# A minibinder for a pyridoxamine 5'-phosphate oxidase domain protein

The target was the pyridoxamine 5'-phosphate oxidase N-terminal domain-containing protein from Actinomycetes.

Target sequence: MTAEAAFVPIRAALAEAADYWVCTVRADGRPHTVPVWGVWWRDSLVFSTVGGSVKARNLRGNARASVHLSSAQEVVILDGTAAEVTDEAELAEIGALFDAKYAGGAAGSYDLVTARQHGMAICAVRAEVVRQWTSDDMFRSRRFSFAADGSLSLAEAGLPAVAEQVA

Starting binder: SKEQKKKIMDAAIEEFEKLMKRALEEESLEQRVFMMFSKALGLRSEVERTGKIDEKTLIEKLREILKILGLPEVIEKVLKKVS

Modelled complex:
Amino acid sequence: MTAEAAFVPIRAALAEAADYWVCTVRADGRPHTVPVWGVWWRDSLVFSTVGGSVKARNLRGNARASVHLSSAQEVVILDGTAAEVTDEAELAEIGALFDAKYAGGAAGSYDLVTARQHGMAICAVRAEVVRQWTSDDMFRSRRFSFAADGSLSLAEAGLPAVAEQVA
Amino acid sequence: SKEQKKKIMDAAIEEFEKLMKRALEEESLEQRVFMMFSKALGLRSEVERTGKIDEKTLIEKLREILKILGLPEVIEKVLKKVS
Repeated sequence: MTAEAAFVPIRAALAEAADYWVCTVRADGRPHTVPVWGVWWRDSLVFSTVGGSVKARNLRGNARASVHLSSAQEVVILDGTAAEVTDEAELAEIGALFDAKYAGGAAGSYDLVTARQHGMAICAVRAEVVRQWTSDDMFRSRRFSFAADGSLSLAEAGLPAVAEQVA
Repeated sequence: SKEQKKKIMDAAIEEFEKLMKRALEEESLEQRVFMMFSKALGLRSEVERTGKIDEKTLIEKLREILKILGLPEVIEKVLKKVS
């Protein structure tokens, strides 16, 4: 099974989750963790916040972030680097994803271009590593690494260790 | 009228700005208020851009946004400001 094929259900879980826990680092090194709504877009978890929020200020000082799904039984943890999305076409794509996911009968579309003009920040945490396991099978965890060219590699843990090959 | 719909949205955005200030002080409110503010801004932009949404539908859509926040009564504050 290729890394890309193994990641398909995990990408679906990342895309379909209603809520995400976002972990950022304060200037003094203390962690900060809060839940957000978000969408999966171009190998990134994207959320919006006010630019003056703790998480937005933390990310401007240290772009490293960790994002995880709600369940401690079906675990998905994304480690990556945050960047603000500023391109209007990209903001329109992301807004459409929010509309599709969080419409819930609520009116109007997410206008992220205008929201940025009102001091909102649109943060994309680009995945560098995604870790996945289930609590009833923790010895079979998976670690997906994203290369700069977008390719995936997979390391799986199991009961028998796989000998590391020298490159 | 388009003018009345603009007054409704201006009053609604004012109430959201109050909620935003509270949300910055109380992190537990932060994410949902910020997301609903973005939807309210989108609704105002639709009113300004097209004007095709009628007033009754606009009020119903705004009420739905406020219900997601658990604050449906805020619509009455908005309507009092523009009546």

Every structure and binding outcome here is a computed prediction, with no measurement behind it.

## Around target Trp37 and the neighbouring loop

Design 1 made the replacements F34V and M35H in the binder's second helix and L69Y in its third. The old residues had no assignable contacts, since the starting binder could not be placed reliably. The result was a large predicted gain, and it became the baseline, the design on which further replacements were built and judged. Val34 fitted against target Ser48, Thr49 and Met120, and His35 against target Trp37, Phe98 and Tyr110. Tyr69 also met Trp37, and both new rings hydrogen-bonded to Tyr110. Polar rings probably suited this aromatic patch, though no replacement was tested alone.

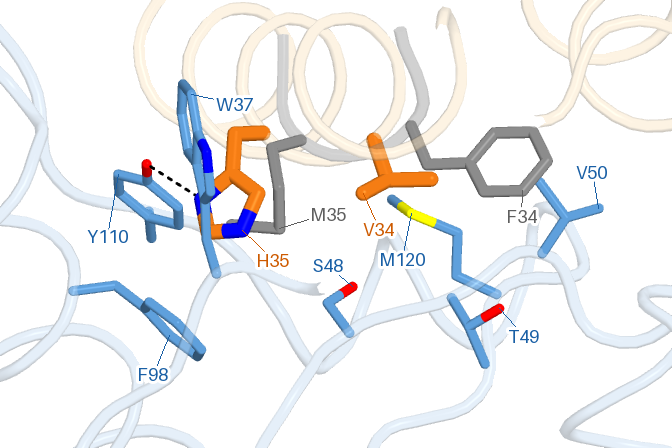
M35H and F34V near target Trp37, Ser48, Tyr110 and Met120, with old side chains gray, new ones orange and target residues blue. These views use one predicted model apiece and draw its polar contacts as dashes; the text goes by what most predictions agree on, which may be fewer bonds.

Design 2 introduced K61A, E64F and I68H. Lys61 had touched target Ala107, Glu64 target Ala106, and Ile68 target Ala103, Gly104 and Ala106. The set was expected to help and was carried forward. Ala61 made no lasting contact, Phe64 rested on Ala106, and His68 hydrogen-bonded to the backbone of target Tyr102 and Ala103. Small residues leave a loop's backbone accessible, which may have favoured a polar partner.

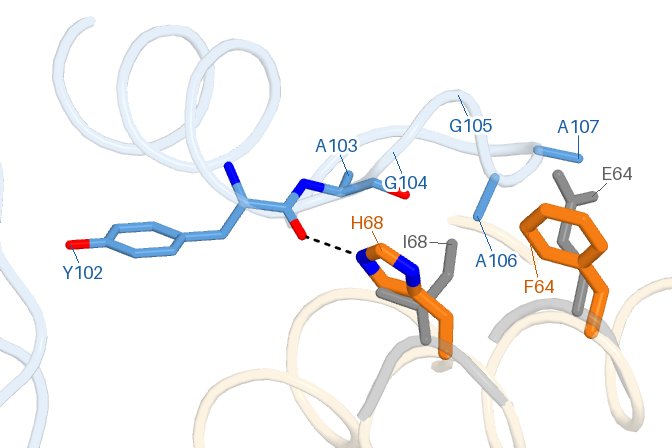
I68H and E64F beside target residues Tyr102 to Ala107.

## The central strands and target Tyr110

Design 3 combined M20F, Q31S and S38I. Met20 had lain against target Val50 and Met120, while Gln31 hydrogen-bonded to the backbone of target Trp37 and Ser48. Ser38 had touched target Tyr110 and shared a backbone hydrogen bond with target Asp111. This was expected to be a much weaker binder. Phe20 kept the same partners, but Ser31 lost the Ser48 bond, and Ile38 traded the Asp111 bond for hydrophobic contacts. The added packing apparently could not repay the lost bonds.

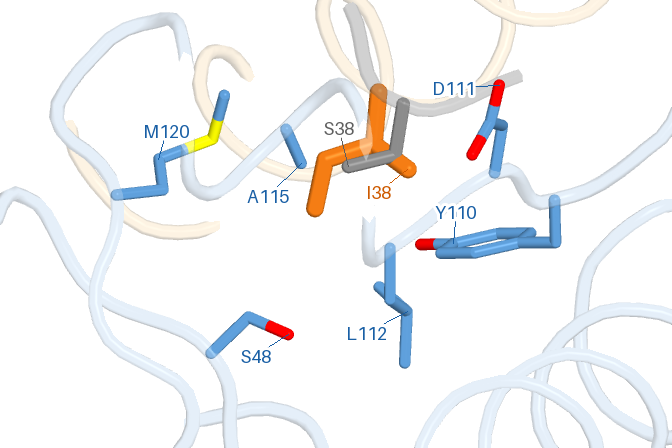
S38I among target Tyr110, Asp111, Leu112 and Ala115.

Design 4 changed the same hydrogen-bonding glutamine and serine through Q31T and S38Y. A large predicted loss followed. Thr31 touched target Trp37 without either backbone bond, and Tyr38 bonded to target Ser48 instead of Asp111. Glutamine's reach, serine's small size or both may have mattered.

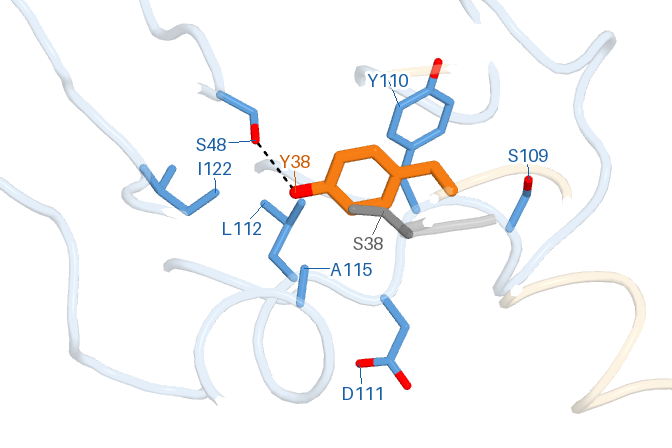
S38Y near target Ser48, Tyr110 and Asp111.

Design 5 carried H35E, G42D and Y69L. His35 and Tyr69 had shared target Trp37 and Tyr110, while Gly42 grazed target Gly108, Ser109 and Asp111. These replacements were expected to hurt badly, and no dependable binding arrangement emerged. Two rings were gone, and the new acids plausibly fitted poorly beside aromatic residues and the negative Asp111.

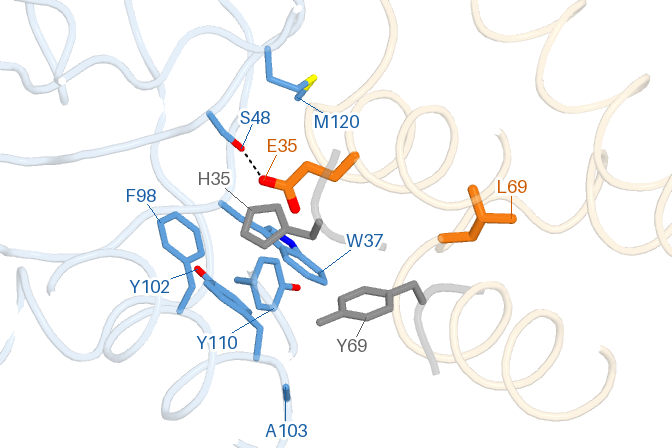
H35E and Y69L by target Trp37, Phe98, Tyr102 and Tyr110.

In design 6, F64E replaced the ring on target Ala106, and Y69F removed the hydroxyl bonded to target Tyr110. The pair gave a predicted loss. Phe69 still touched target Trp37 but could not make the hydrogen bond, and Glu64 held no steady contact. Either change could have been responsible.

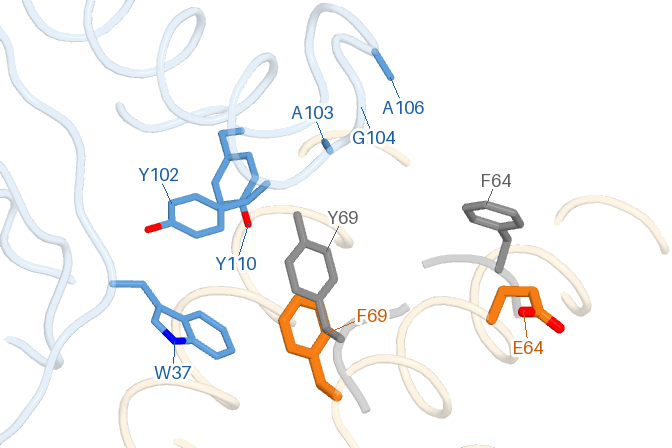
Y69F and F64E with target Trp37, Ala106 and Tyr110.

## The rim at target His118

Design 7 paired E17L with M36A. Glu17 had hydrogen-bonded to target His118, whereas Met36 had no regular target partner. Expected to be a stronger binder, this became the baseline. Leu17 only brushed His118 and Ala36 stayed off the target, so the contacts did not explain the result.

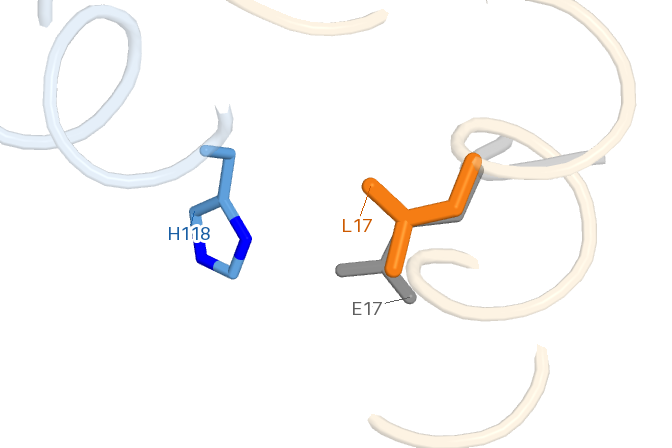
E17L beside target His118.

## The strand surface from target His32 to Val50

Design 8 brought together E27P, V34F and H68I. Glu27 had hydrogen-bonded to target His32, binder Val34 had nestled against target Ser48 to Val50 and Met120, and His68 had held the loop backbone. The predicted loss was large. Pro27 lost contact, Ile68 lacked the backbone bonds, and Phe34 exchanged target Thr49 and Val50 for Leu112 and Ile122. Lost hydrogen bonds and extra bulk may both have contributed.

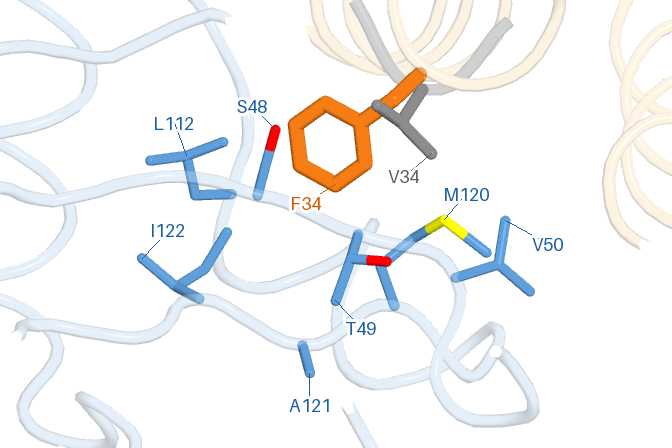
V34F among target Ser48, Leu112, Met120 and Ile122.

Design 9 used E27K and Y69W, replacing hydrogen-bond partners of target His32 and Tyr110, respectively. It was expected to bind far more weakly, and its position on the target became uncertain. Charge reversal or the larger ring could have been the cause.

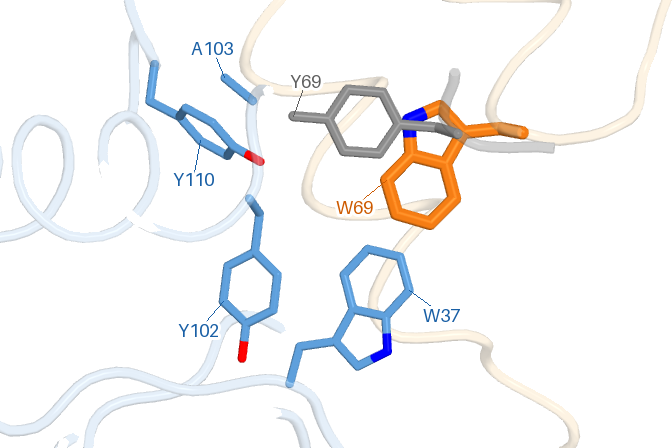
Y69W, overlaid on the baseline's pose, near target Trp37 and Tyr110.

Design 10 made V34Y, at the valine facing target Ser48 to Val50, and S45R, at a serine bonded to target Asp111. Together they were expected to hurt greatly. Tyr34 kept valine's partners and Arg45 formed a salt bridge with Asp111, yet binder Met20 lost target Val50 and Gly119. The larger side chains may have pushed neighbouring parts of the interface apart.

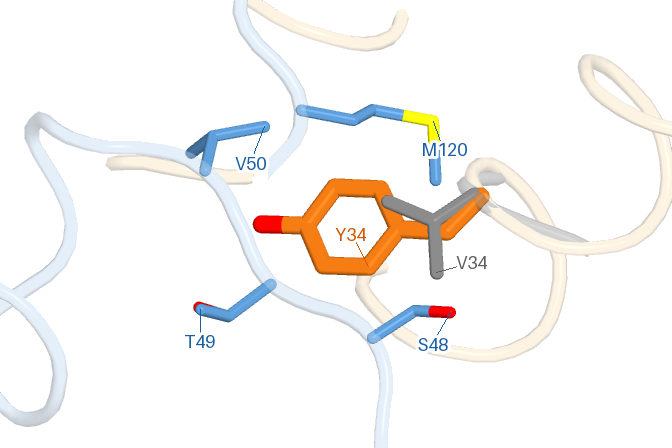
V34Y against target Ser48, Thr49, Val50 and Met120.

Design 11 joined E30L to H68I. Glu30 had hydrogen-bonded to target Thr49 and the Val50 backbone and formed a salt bridge with target Lys55; His68 had bonded to the loop backbone. There was a large predicted loss, with no trustworthy placement. Neither hydrocarbon side chain could supply those polar interactions, a likely explanation.

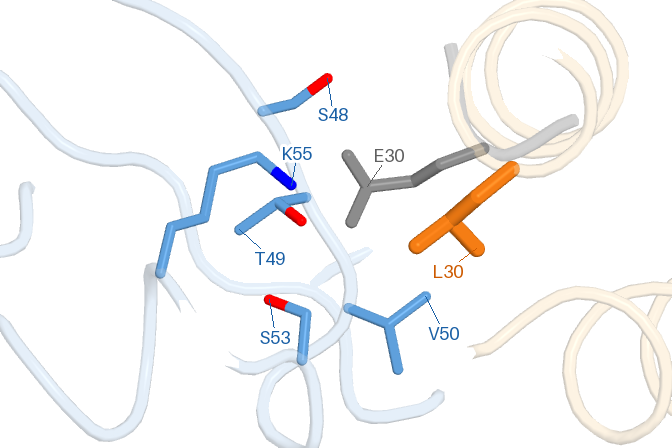
E30L near target Thr49, Val50 and Lys55.

Design 12 contained V34N, H35L and L41K. Binder Val34 had faced the strands, His35 the aromatic patch, and Leu41 target Thr114, Ala115 and His118. A much weaker binder was expected, and the complex was poorly defined. Putting polar groups at two packing positions while removing histidine's hydrogen bond probably mismatched the surfaces.

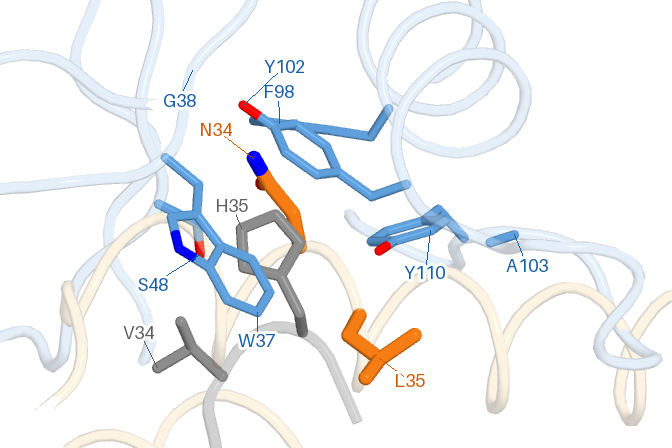
H35L and V34N, overlaid on the baseline's pose, near target Trp37, Ser48 and Tyr110.

## The flanking loops and helix

Design 13 introduced A23M and I65H, where Ala23 had lightly touched target Val50, and Ile65 target Ala106 and Ala107. The outcome was a large predicted loss. Met23 found no steady partner and His65 remained marginal, while binder Met20 lost target Gly119 and Met120, and binder Glu27 its bond to target His32. The replacements may have disturbed the binder's own helix packing.

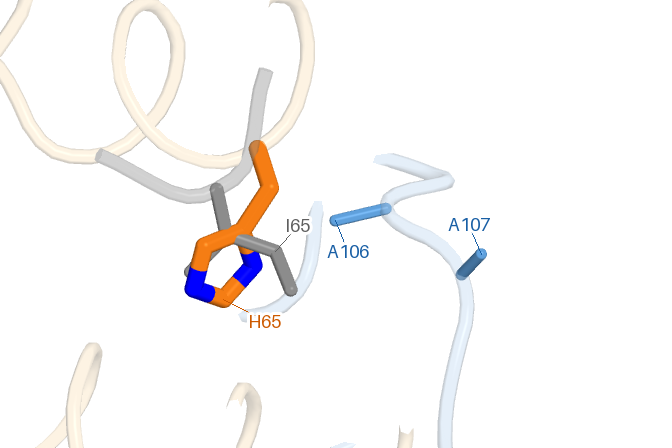
I65H beside target Ala106 and Ala107.

Design 14 combined E27F, L41S and E46S. Glu27 had bonded to target His32, Leu41 had covered the target helix around Ala115, and Glu46 had skimmed target Gly108. This was expected to hurt severely, leaving no clear binding geometry. Losing a hydrogen bond and a hydrophobic contact together was a plausible cause.

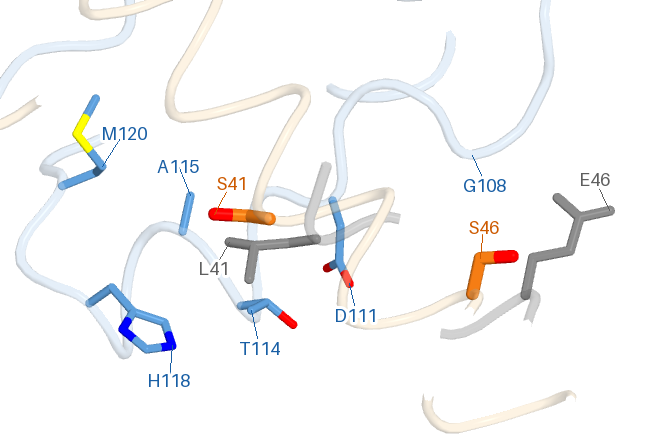
L41S and E46S near target Gly108, Thr114, Ala115 and His118.

Design 15 carried L24I, R32L and Y69L. Leu24 had rested on target Val50, Gly52 and Ser53, Arg32 had grazed target Trp37, and Tyr69 had engaged target Trp37 and Tyr110. Predicted binding was much weaker, and the binder could not be positioned reliably. Removal of the tyrosine was one suspect, though the altered branching at position 24 or the lost charge at 32 could also have mattered.

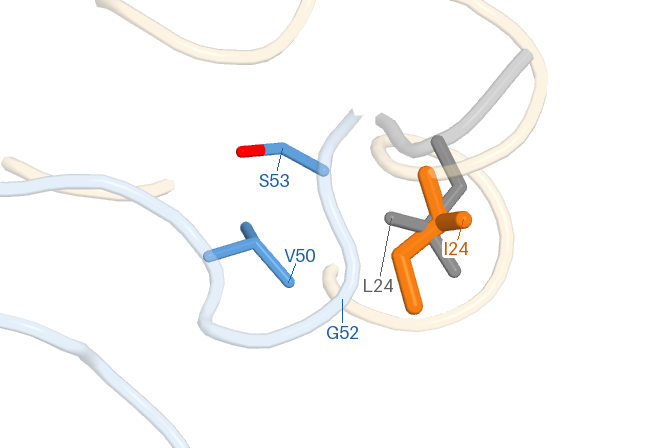
L24I against target Val50, Gly52 and Ser53.

Design 16 made K39G, L41G and I65K. Lys39 had formed a salt bridge with target Asp99 and bonded to the backbone of target Ala106 and Gly108. Leu41 had lain on the target helix, and Ile65 at the loop's edge. A large predicted loss resulted, without a settled complex. Glycine removed two contacting side chains and probably also loosened the binder's second helix.

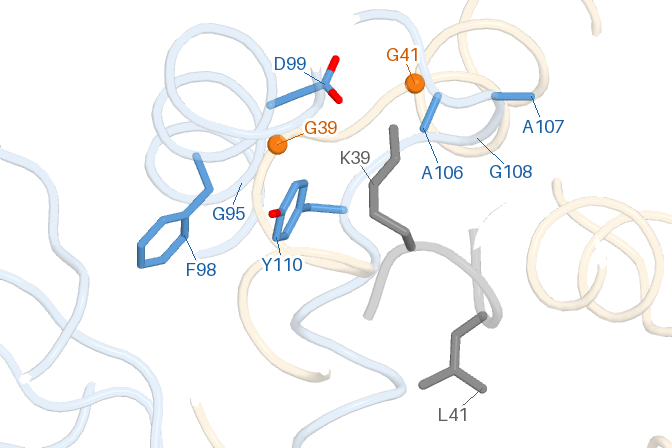
K39G and L41G, overlaid on the baseline's pose, with target Asp99, Ala106, Gly108 and Tyr110.

## Backbone sites at target Trp37 and Tyr102

Design 17 brought in Q31P, H68E and Y69L. Gln31 had bonded to the target backbone at Trp37 and Ser48, His68 to that at Tyr102 and Ala103, and Tyr69 to target Tyr110. It was expected to be a far weaker binder. Pro31 merely touched Trp37, and Glu68 and Leu69 had no lasting contacts. None of the new side chains normally donates a hydrogen bond, which likely contributed.

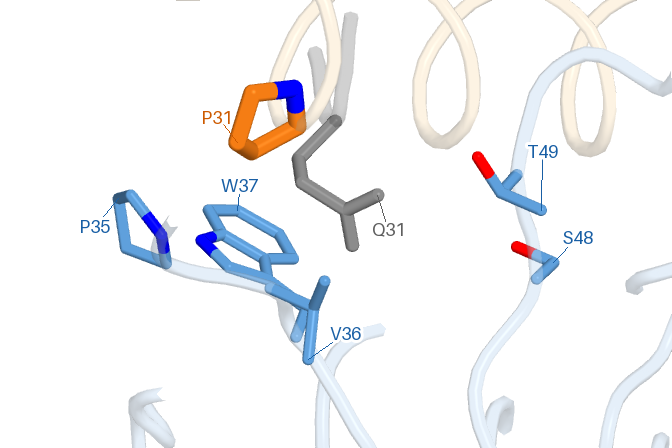
Q31P near target Val36, Trp37 and Ser48.

## The interface as a whole

Design 7 was the best predicted binder overall, far ahead of the start, and carried E17L, F34V, M35H, M36A, K61A, E64F, I68H and L69Y.

Its sequence: SKEQKKKIMDAAIEEFLKLMKRALEEESLEQRVVHAFSKALGLRSEVERTGKIDEKTLIEALRFILKHYGLPEVIEKVLKKVS

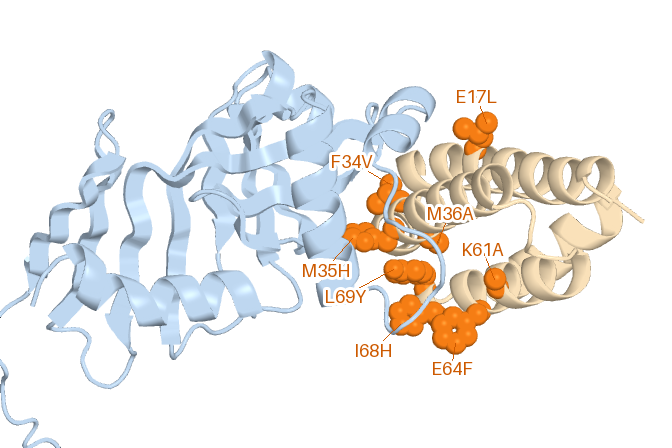
The final complex, with the target pale blue, the binder pale orange and side chains that differ from the start as orange spheres.

The binder's second helix carried most of the modelled interface. Because replacements came in groups, preferences at single positions remained inferences. The predictions favoured compact Val34 against the strands, small Ser38 beside target Tyr110, and the hydrogen-bonding rings His35 and Tyr69 at the aromatic patch. They also favoured Gln31 and His68 as donors to the target backbone, Glu27 by target His32, and the charges of Glu30 and Lys39 opposite target Lys55 and Asp99. Hydrophobic binder residues Met20, Leu24, Phe37, Leu41 and Phe64 supplied the surrounding packing.

The predictions went against designs that added bulk at binder positions 34 or 38, stripped the hydrophobic side chain from 41, put glycine or proline at the second helix's contact positions, or gave up the central hydrogen bonds, even in exchange for more packing.